An exposed β-strand poses a chemical problem in two parts: its backbone needs hydrogen-bond partners, and the side chains around it need complementary shapes and charges. The target here, a bacterial DUF1059 domain-containing protein, offered such a strand, largely hydrophobic and flanked by a helix and loops bearing charged groups.

Target sequence: MKQNELGLKNGKWLIANCGNYPSESNCKVVLMAPDNQREDLLDAVVDHAVKCHGHANNRELRNEISKMLETMIVS

Starting minibinder, 93 residues: SSFFYGNIKQILLVILPKDENGKNKYIVRIYPEGENPKEATLDAKQFQQFLNLVHDQEILQKESEKLSKDEVAKRAEEIIKKHGVDFEFKELN

Predicted starting complex, target first:
Amino acid sequence: MKQNELGLKNGKWLIANCGNYPSESNCKVVLMAPDNQREDLLDAVVDHAVKCHGHANNRELRNEISKMLETMIVS
Amino acid sequence: SSFFYGNIKQILLVILPKDENGKNKYIVRIYPEGENPKEATLDAKQFQQFLNLVHDQEILQKESEKLSKDEVAKRAEEIIKKHGVDFEFKELN
């Protein structure tokens, strides 16, 4: 639904819902990117988590965020 | 921007596929409670400005429980000016 309203290109997309992160259930930020731009998405999500939620900017944070990414197919 | 004057249900940030020159474009869509969604298409600099702004907006939203609407509006304008926001959101629908 949301992806169709935005006119997203067909293909595989990654979704990071910040409110799904255990300590951030009140966060209302959702980030998306094409599957082939995974690193750009992780950079943005890490930046948001560090700046807005006070997480430490380290490999563990990035790894945890990577594990929470969801996949959506737009067609 | 009116997205600072009330509760925000959701903020959606979309990194669009790179264009033929390797440049990204970004969509920011805001879903305010009780209002139509608002949207902007941003370049990389503007997207970074918005990411920095989100932190201050989240703080303001938490503090707004103890503030009047006039105080919230004043703080929102300060946040926009602080981050040098040079783009406008359009209302959808």

All structures and binding changes described here were computed, not measured in the lab.

In the starting model, binder Ile11, Leu13 and Ile15 paired their backbones with target Lys28, Val30 and Met32, while the binder's first helix lay against the target helix. Each step mutated the template, meaning the best design so far.

## Step 1: H55S

His55, in the binder's first helix, touched target Lys51 and Cys52 and hydrogen-bonded to the Lys51 backbone. The H55S variant showed better predicted binding and became the template. Serine kept the hydrogen bond and the Cys52 contact, suggesting that a small side chain could do the job with less crowding.

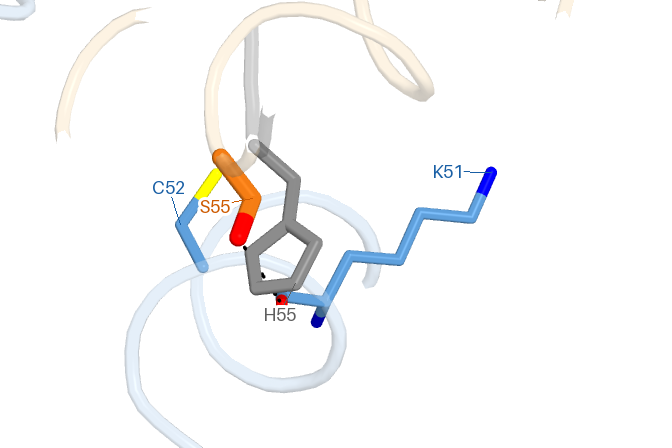
H55S beside target Lys51 and Cys52, with the old side chain gray, the new one orange and target residues blue. Throughout, dashed lines are the polar contacts of just the one model drawn; some don't hold up in repeat predictions, and the text doesn't count them.

## Step 2: I8E and N24F

In the binder's loops, Ile8 rested against target Lys28, and Asn24 hydrogen-bonded to target Gln37. Grafting I8E and N24F onto the template greatly loosened its modelled grip. Glu8 made a backbone hydrogen bond to Lys28, while Phe24 gave up the Gln37 bond and lay against target Asp40. A nonpolar ring may suit that acid poorly, but neither mutation was tested alone.

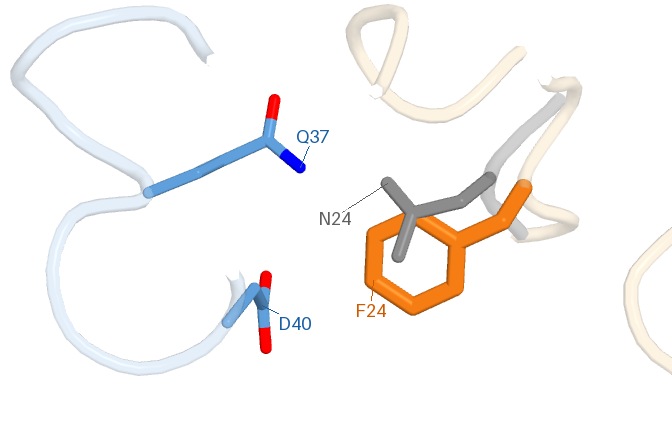
N24F with target Gln37 and Asp40.

## Step 3: K69D

Lys69, in the binder's second helix, had no steady contact with the target. K69D left predicted binding on par with the template and was not kept. Aspartate made no lasting contact either, so the charge reversal was probably too remote to matter.

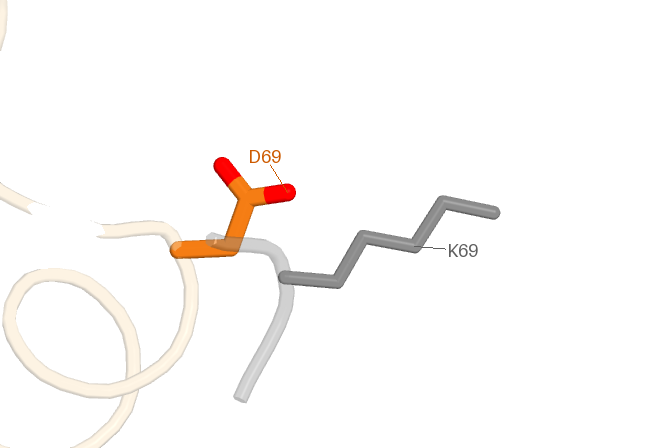
K69D, with no target residue near enough to draw.

## Step 4: L13R

Binder Leu13, in the pairing strand, lay against target Val29 and Leu31. The L13R variant showed poorer predicted binding. Arginine retained these contacts and the backbone pairing, but placing a charge among hydrophobic side chains probably carried a desolvation cost.

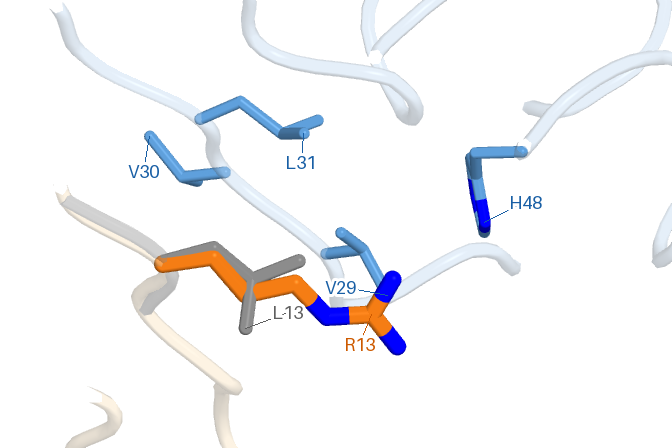
L13R with target Val29, Val30, Leu31 and His48.

## Step 5: E39Q and L51M

Glu39, in the binder's third strand, grazed target Leu6, while Leu51, in its first helix, touched target Asp47. Adding E39Q and L51M improved the modelled grip, and both entered the template.

Gln39 only brushed target Glu5 and Leu6, whereas Met51 settled against target His48. Binder Tyr5 also gained packing and hydrogen bonds with target Lys28. Flexible methionine may have fitted the helix better, or removing a charge near Glu5 may have eased repulsion; the effects could not be separated.

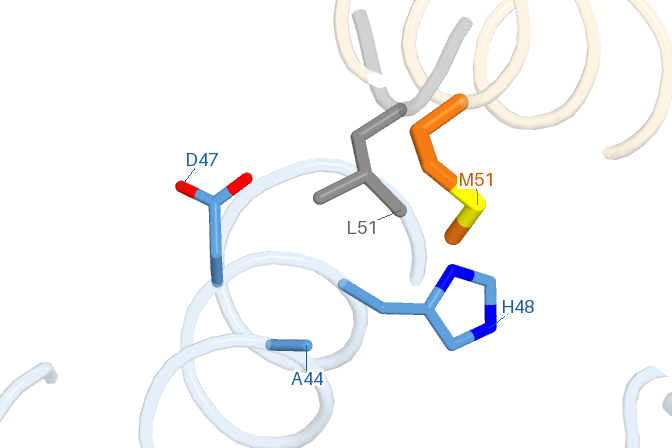
L51M with target Ala44, Asp47 and His48.

## Step 6: S55Y

Binder Ser55 now hydrogen-bonded to the backbones of target Lys51 and Cys52. S55Y was predicted to make the binder inferior to the template. Tyrosine touched both residues but bonded to neither, again suggesting that a small hydrogen-bond donor fitted better than a ring.

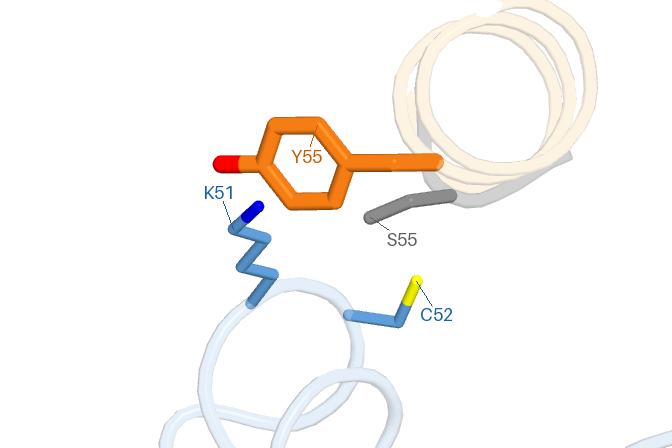
S55Y with target Lys51 and Cys52.

## Step 7: L12R

Leu12, in the binder's pairing strand, nestled against target Val30 and Met32. The L12R variant showed weaker computed binding. Arginine traded those contacts for a salt bridge to target Glu5, which apparently did not repay the lost hydrophobic packing.

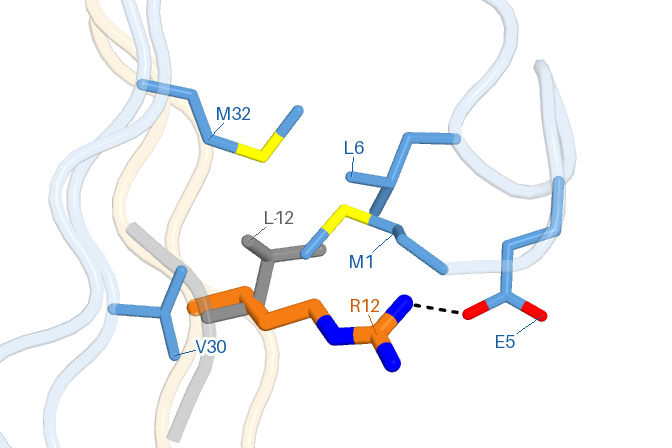
L12R with target Glu5, Leu6, Val30 and Met32.

## Step 8: L16Y

Binder Leu16, in the loop after that strand, hydrogen-bonded through its backbone to target Gln37. Grafting L16Y onto the template loosened its predicted hold. Tyrosine instead bonded to the backbone of target Gly7 and touched target Leu8 and Trp13. Binder Tyr5 meanwhile lost target Lys28, so losses may have outweighed the local gains.

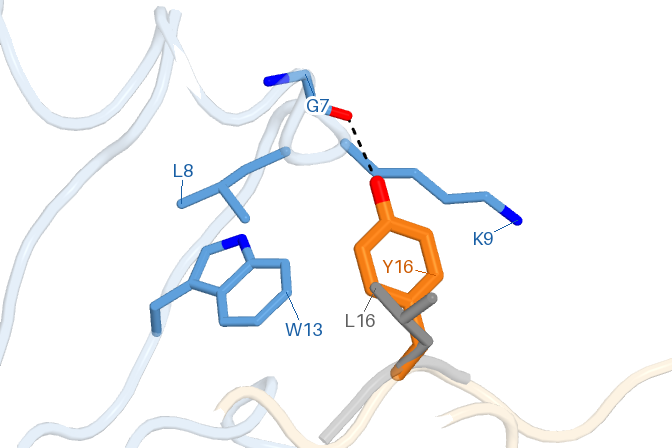
L16Y with target Gly7, Leu8, Lys9 and Trp13.

## Step 9: Q48R and E58P

In the binder's first helix, Gln48 hydrogen-bonded to target Asp47, and Glu58 touched target Cys27 and Cys52. Together, Q48R and E58P gave a binder expected to be inferior to the template. Arg48 found no steady partner, and Pro58 scarcely reached Cys52. Either the missing hydrogen bond or proline's tendency to disrupt helices could have been responsible.

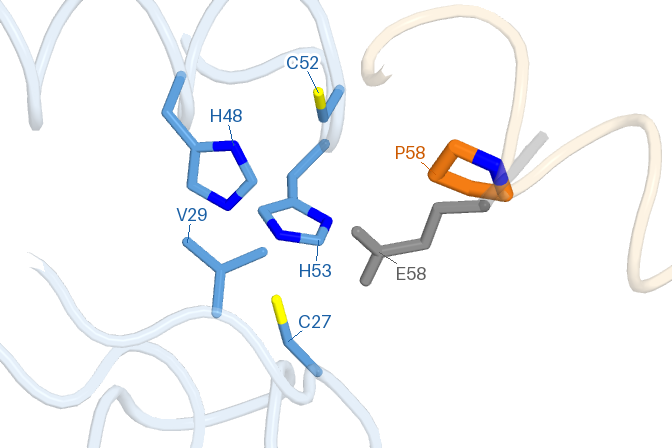
E58P with target Cys27, Val29, His48, Cys52 and His53.

## Step 10: V14W and L16Y

Binder Val14, in the pairing strand, contacted target Trp13 and Met32, while the backbone of binder Leu16 bonded to target Gln37. The variant with V14W and L16Y showed poorer predicted binding. Trp14 additionally reached target Leu6 and Leu8, and Tyr16 touched Trp13, but binder Tyr5 again released target Lys28. Since L16Y had been unfavorable alone, tryptophan's own effect remained unclear.

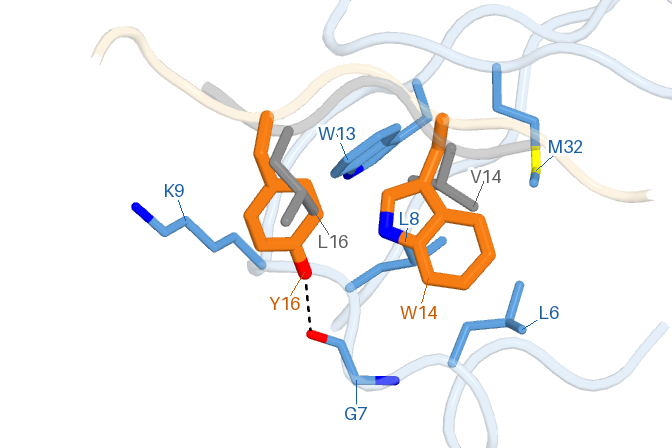
V14W and L16Y with target Leu6, Leu8, Trp13 and Met32.

## Step 11: I15P

Binder Ile15 ended the strand, pairing with the backbone of target Met32 and touching target Ala33, Asp40 and Leu41. Introducing I15P weakened the template's modelled grip. Proline touched target Ala33, Leu41 and Ala44 and made a backbone bond to target Gln37, but the Met32 pairing vanished and the binder shifted. Proline's lack of an amide hydrogen was the likely cause.

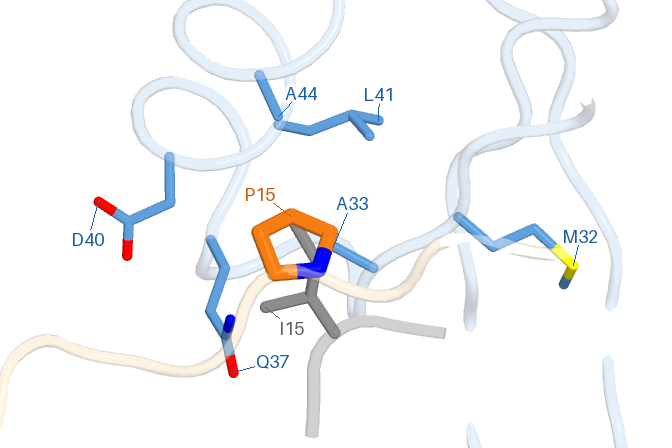
I15P with target Met32, Ala33, Gln37, Leu41 and Ala44.

## Step 12: P17V

Pro17, in a binder loop, sat against target Pro34. P17V was predicted to make the binder far inferior to the template. Valine only skimmed target Trp13 and Gln37, and the binder moved, its Leu12 now pairing with target Lys28 and Val30. Proline's rigid ring may have helped hold the strands in register.

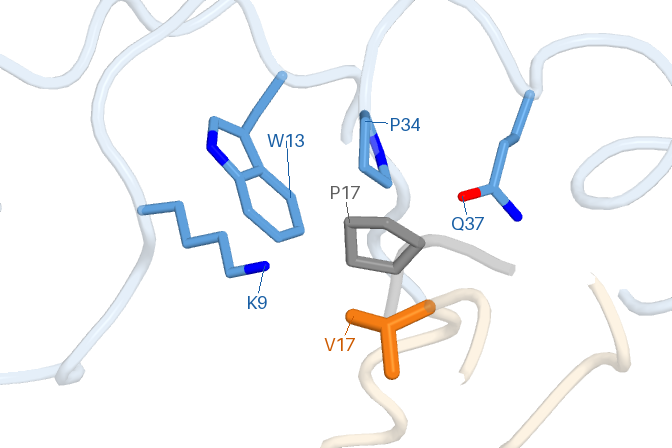
P17V with target Lys9, Trp13, Pro34 and Gln37.

## Step 13: I15M

This mutation again replaced binder Ile15, which lay against target Ala33, Asp40 and Leu41. The I15M variant showed essentially unchanged predicted binding and was not kept. Methionine preserved the pairing with target Met32 and the Ala33 and Asp40 contacts, so another sizeable nonpolar side chain seemed acceptable.

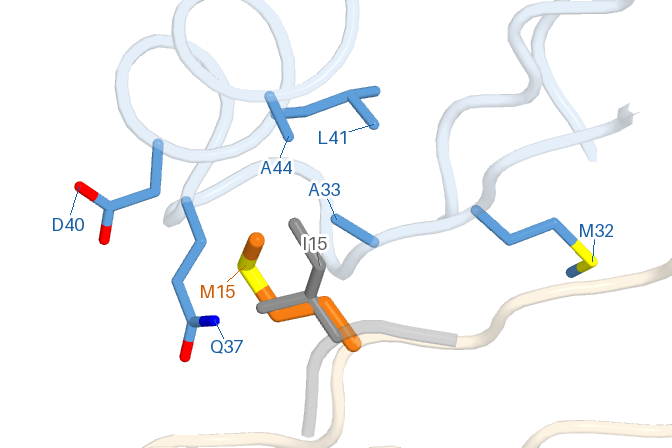
I15M with target Met32, Ala33, Asp40 and Leu41.

## Step 14: I8D and Q48F

Binder Ile8 made a backbone hydrogen bond to target Lys28, and binder Gln48 bonded to target Asp47. Grafting I8D and Q48F onto the template sharply loosened its computed grip. Both bonds gave way to glancing contacts. Phenylalanine cannot replace glutamine's side-chain hydrogen bonding, though its share of the loss was unknown.

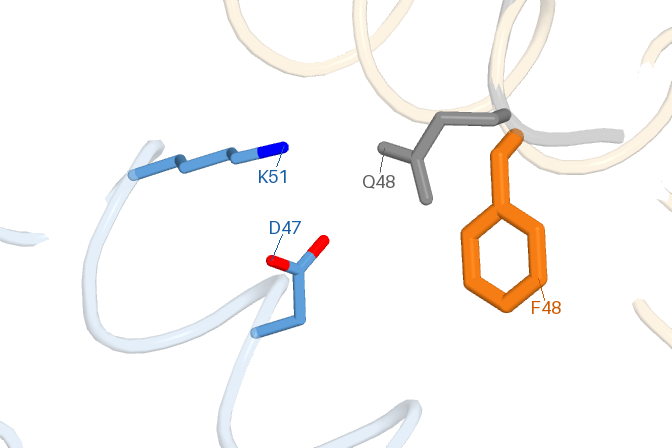
Q48F with target Asp47 and Lys51.

## Step 15: Q10T

Gln10, early in the binder's pairing strand, leaned on target Val30. Q10T left the binder on par with the template in predicted binding and was set aside. Threonine made only faint contact with target Lys28 and Val30, suggesting that glutamine's packing had contributed little.

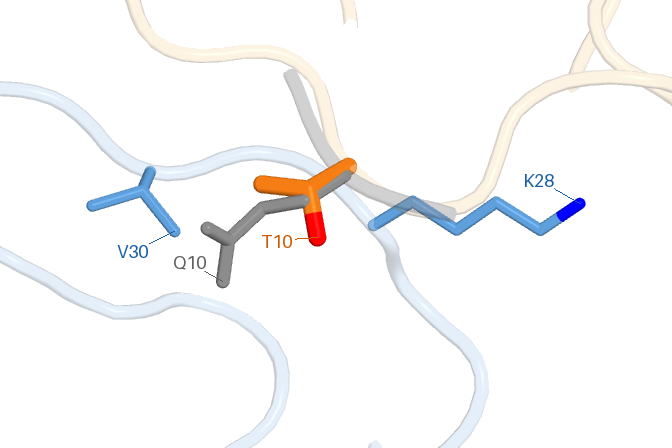
Q10T with target Lys28 and Val30.

## Step 16: Y5M and I15V

Tyr5, in a binder loop, touched and hydrogen-bonded to target Lys28, while binder Ile15 contacted target Ala33, Asp40 and Leu41. The variant with Y5M and I15V showed poorer modelled binding. Met5 had no stable contact, and Val15 kept its backbone pairing but packed only against Ala33. Either loss could have explained the result.

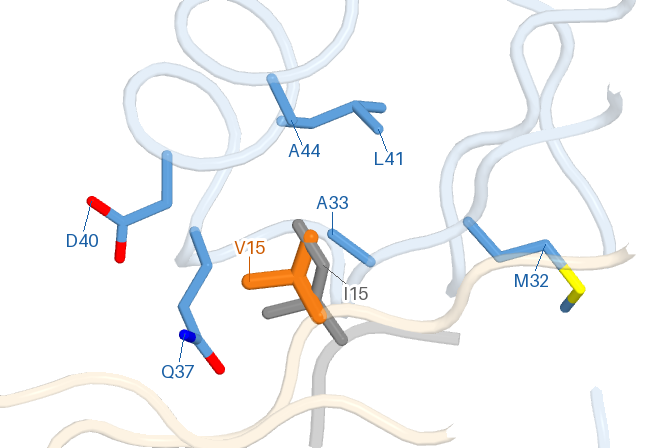
I15V with target Met32, Ala33, Asp40 and Leu41.

## Step 17: I15D

Here aspartate replaced binder Ile15, the backbone partner of target Met32 and a neighbor of target Ala33, Asp40 and Leu41. I15D greatly weakened the template's predicted hold. The binder shifted, and Asp15 abandoned those partners to form a salt bridge with target Lys9 and touch target Trp13. A carboxylate was probably unwelcome in a partly nonpolar niche beside Asp40.

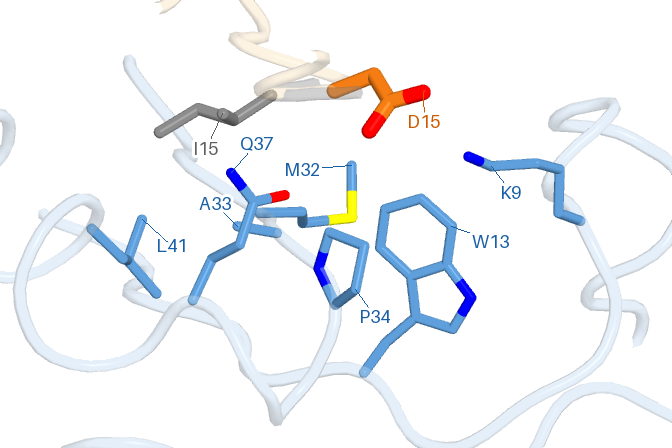
I15D with target Lys9, Trp13, Met32, Ala33 and Leu41.

## Step 18: L13F

In the template, binder Leu13 paired with target Val30 and Met32 and touched target Leu31, but no longer reached target Val29. L13F was predicted to make the binder superior to the template and was kept. Phenylalanine preserved the pairing and spanned both Val29 and Leu31, while binder Met51 moved from target His48 to Leu31. The larger nonpolar ring presumably covered this patch more fully, without arginine's charge.

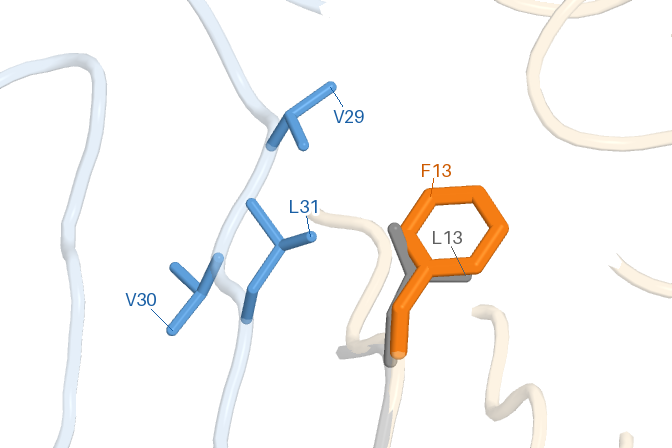
L13F with target Val29, Val30 and Leu31.

## Lessons from the site

The best design combined L13F, E39Q, L51M and H55S. Its predicted binding was far better than that of the starting design, and its interface was modelled with confidence.

Final sequence: SSFFYGNIKQILFVILPKDENGKNKYIVRIYPEGENPKQATLDAKQFQQFMNLVSDQEILQKESEKLSKDEVAKRAEEIIKKHGVDFEFKELN

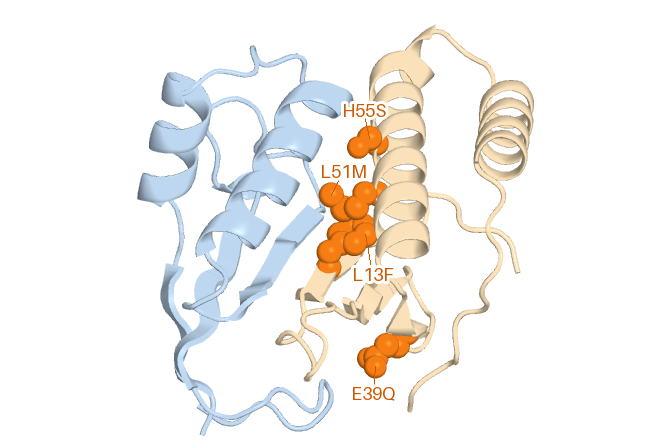
The final complex, with the target pale blue, the binder pale orange and side chains that differ from the start as orange spheres.

The predictions favor a binder whose residues 11, 13 and 15 stay paired with the target strand and whose neighboring side chains are nonpolar: leucine at 12, phenylalanine at 13, and isoleucine or methionine at 15, followed by proline at 17. In the binder's first helix, they favor a small polar residue at 55. Support for binder Met51, Gln39, Tyr5, Ile8, Asn24, Gln48 and Glu58 is less direct, because those positions changed only in pairs.

The models argue against charges at binder positions 12, 13 and 15, even when a salt bridge results, and against proline at 15 or tyrosine at 16 or 55. Above all, they favor fuller coverage of the target's hydrophobic strand with the backbone pairing left intact.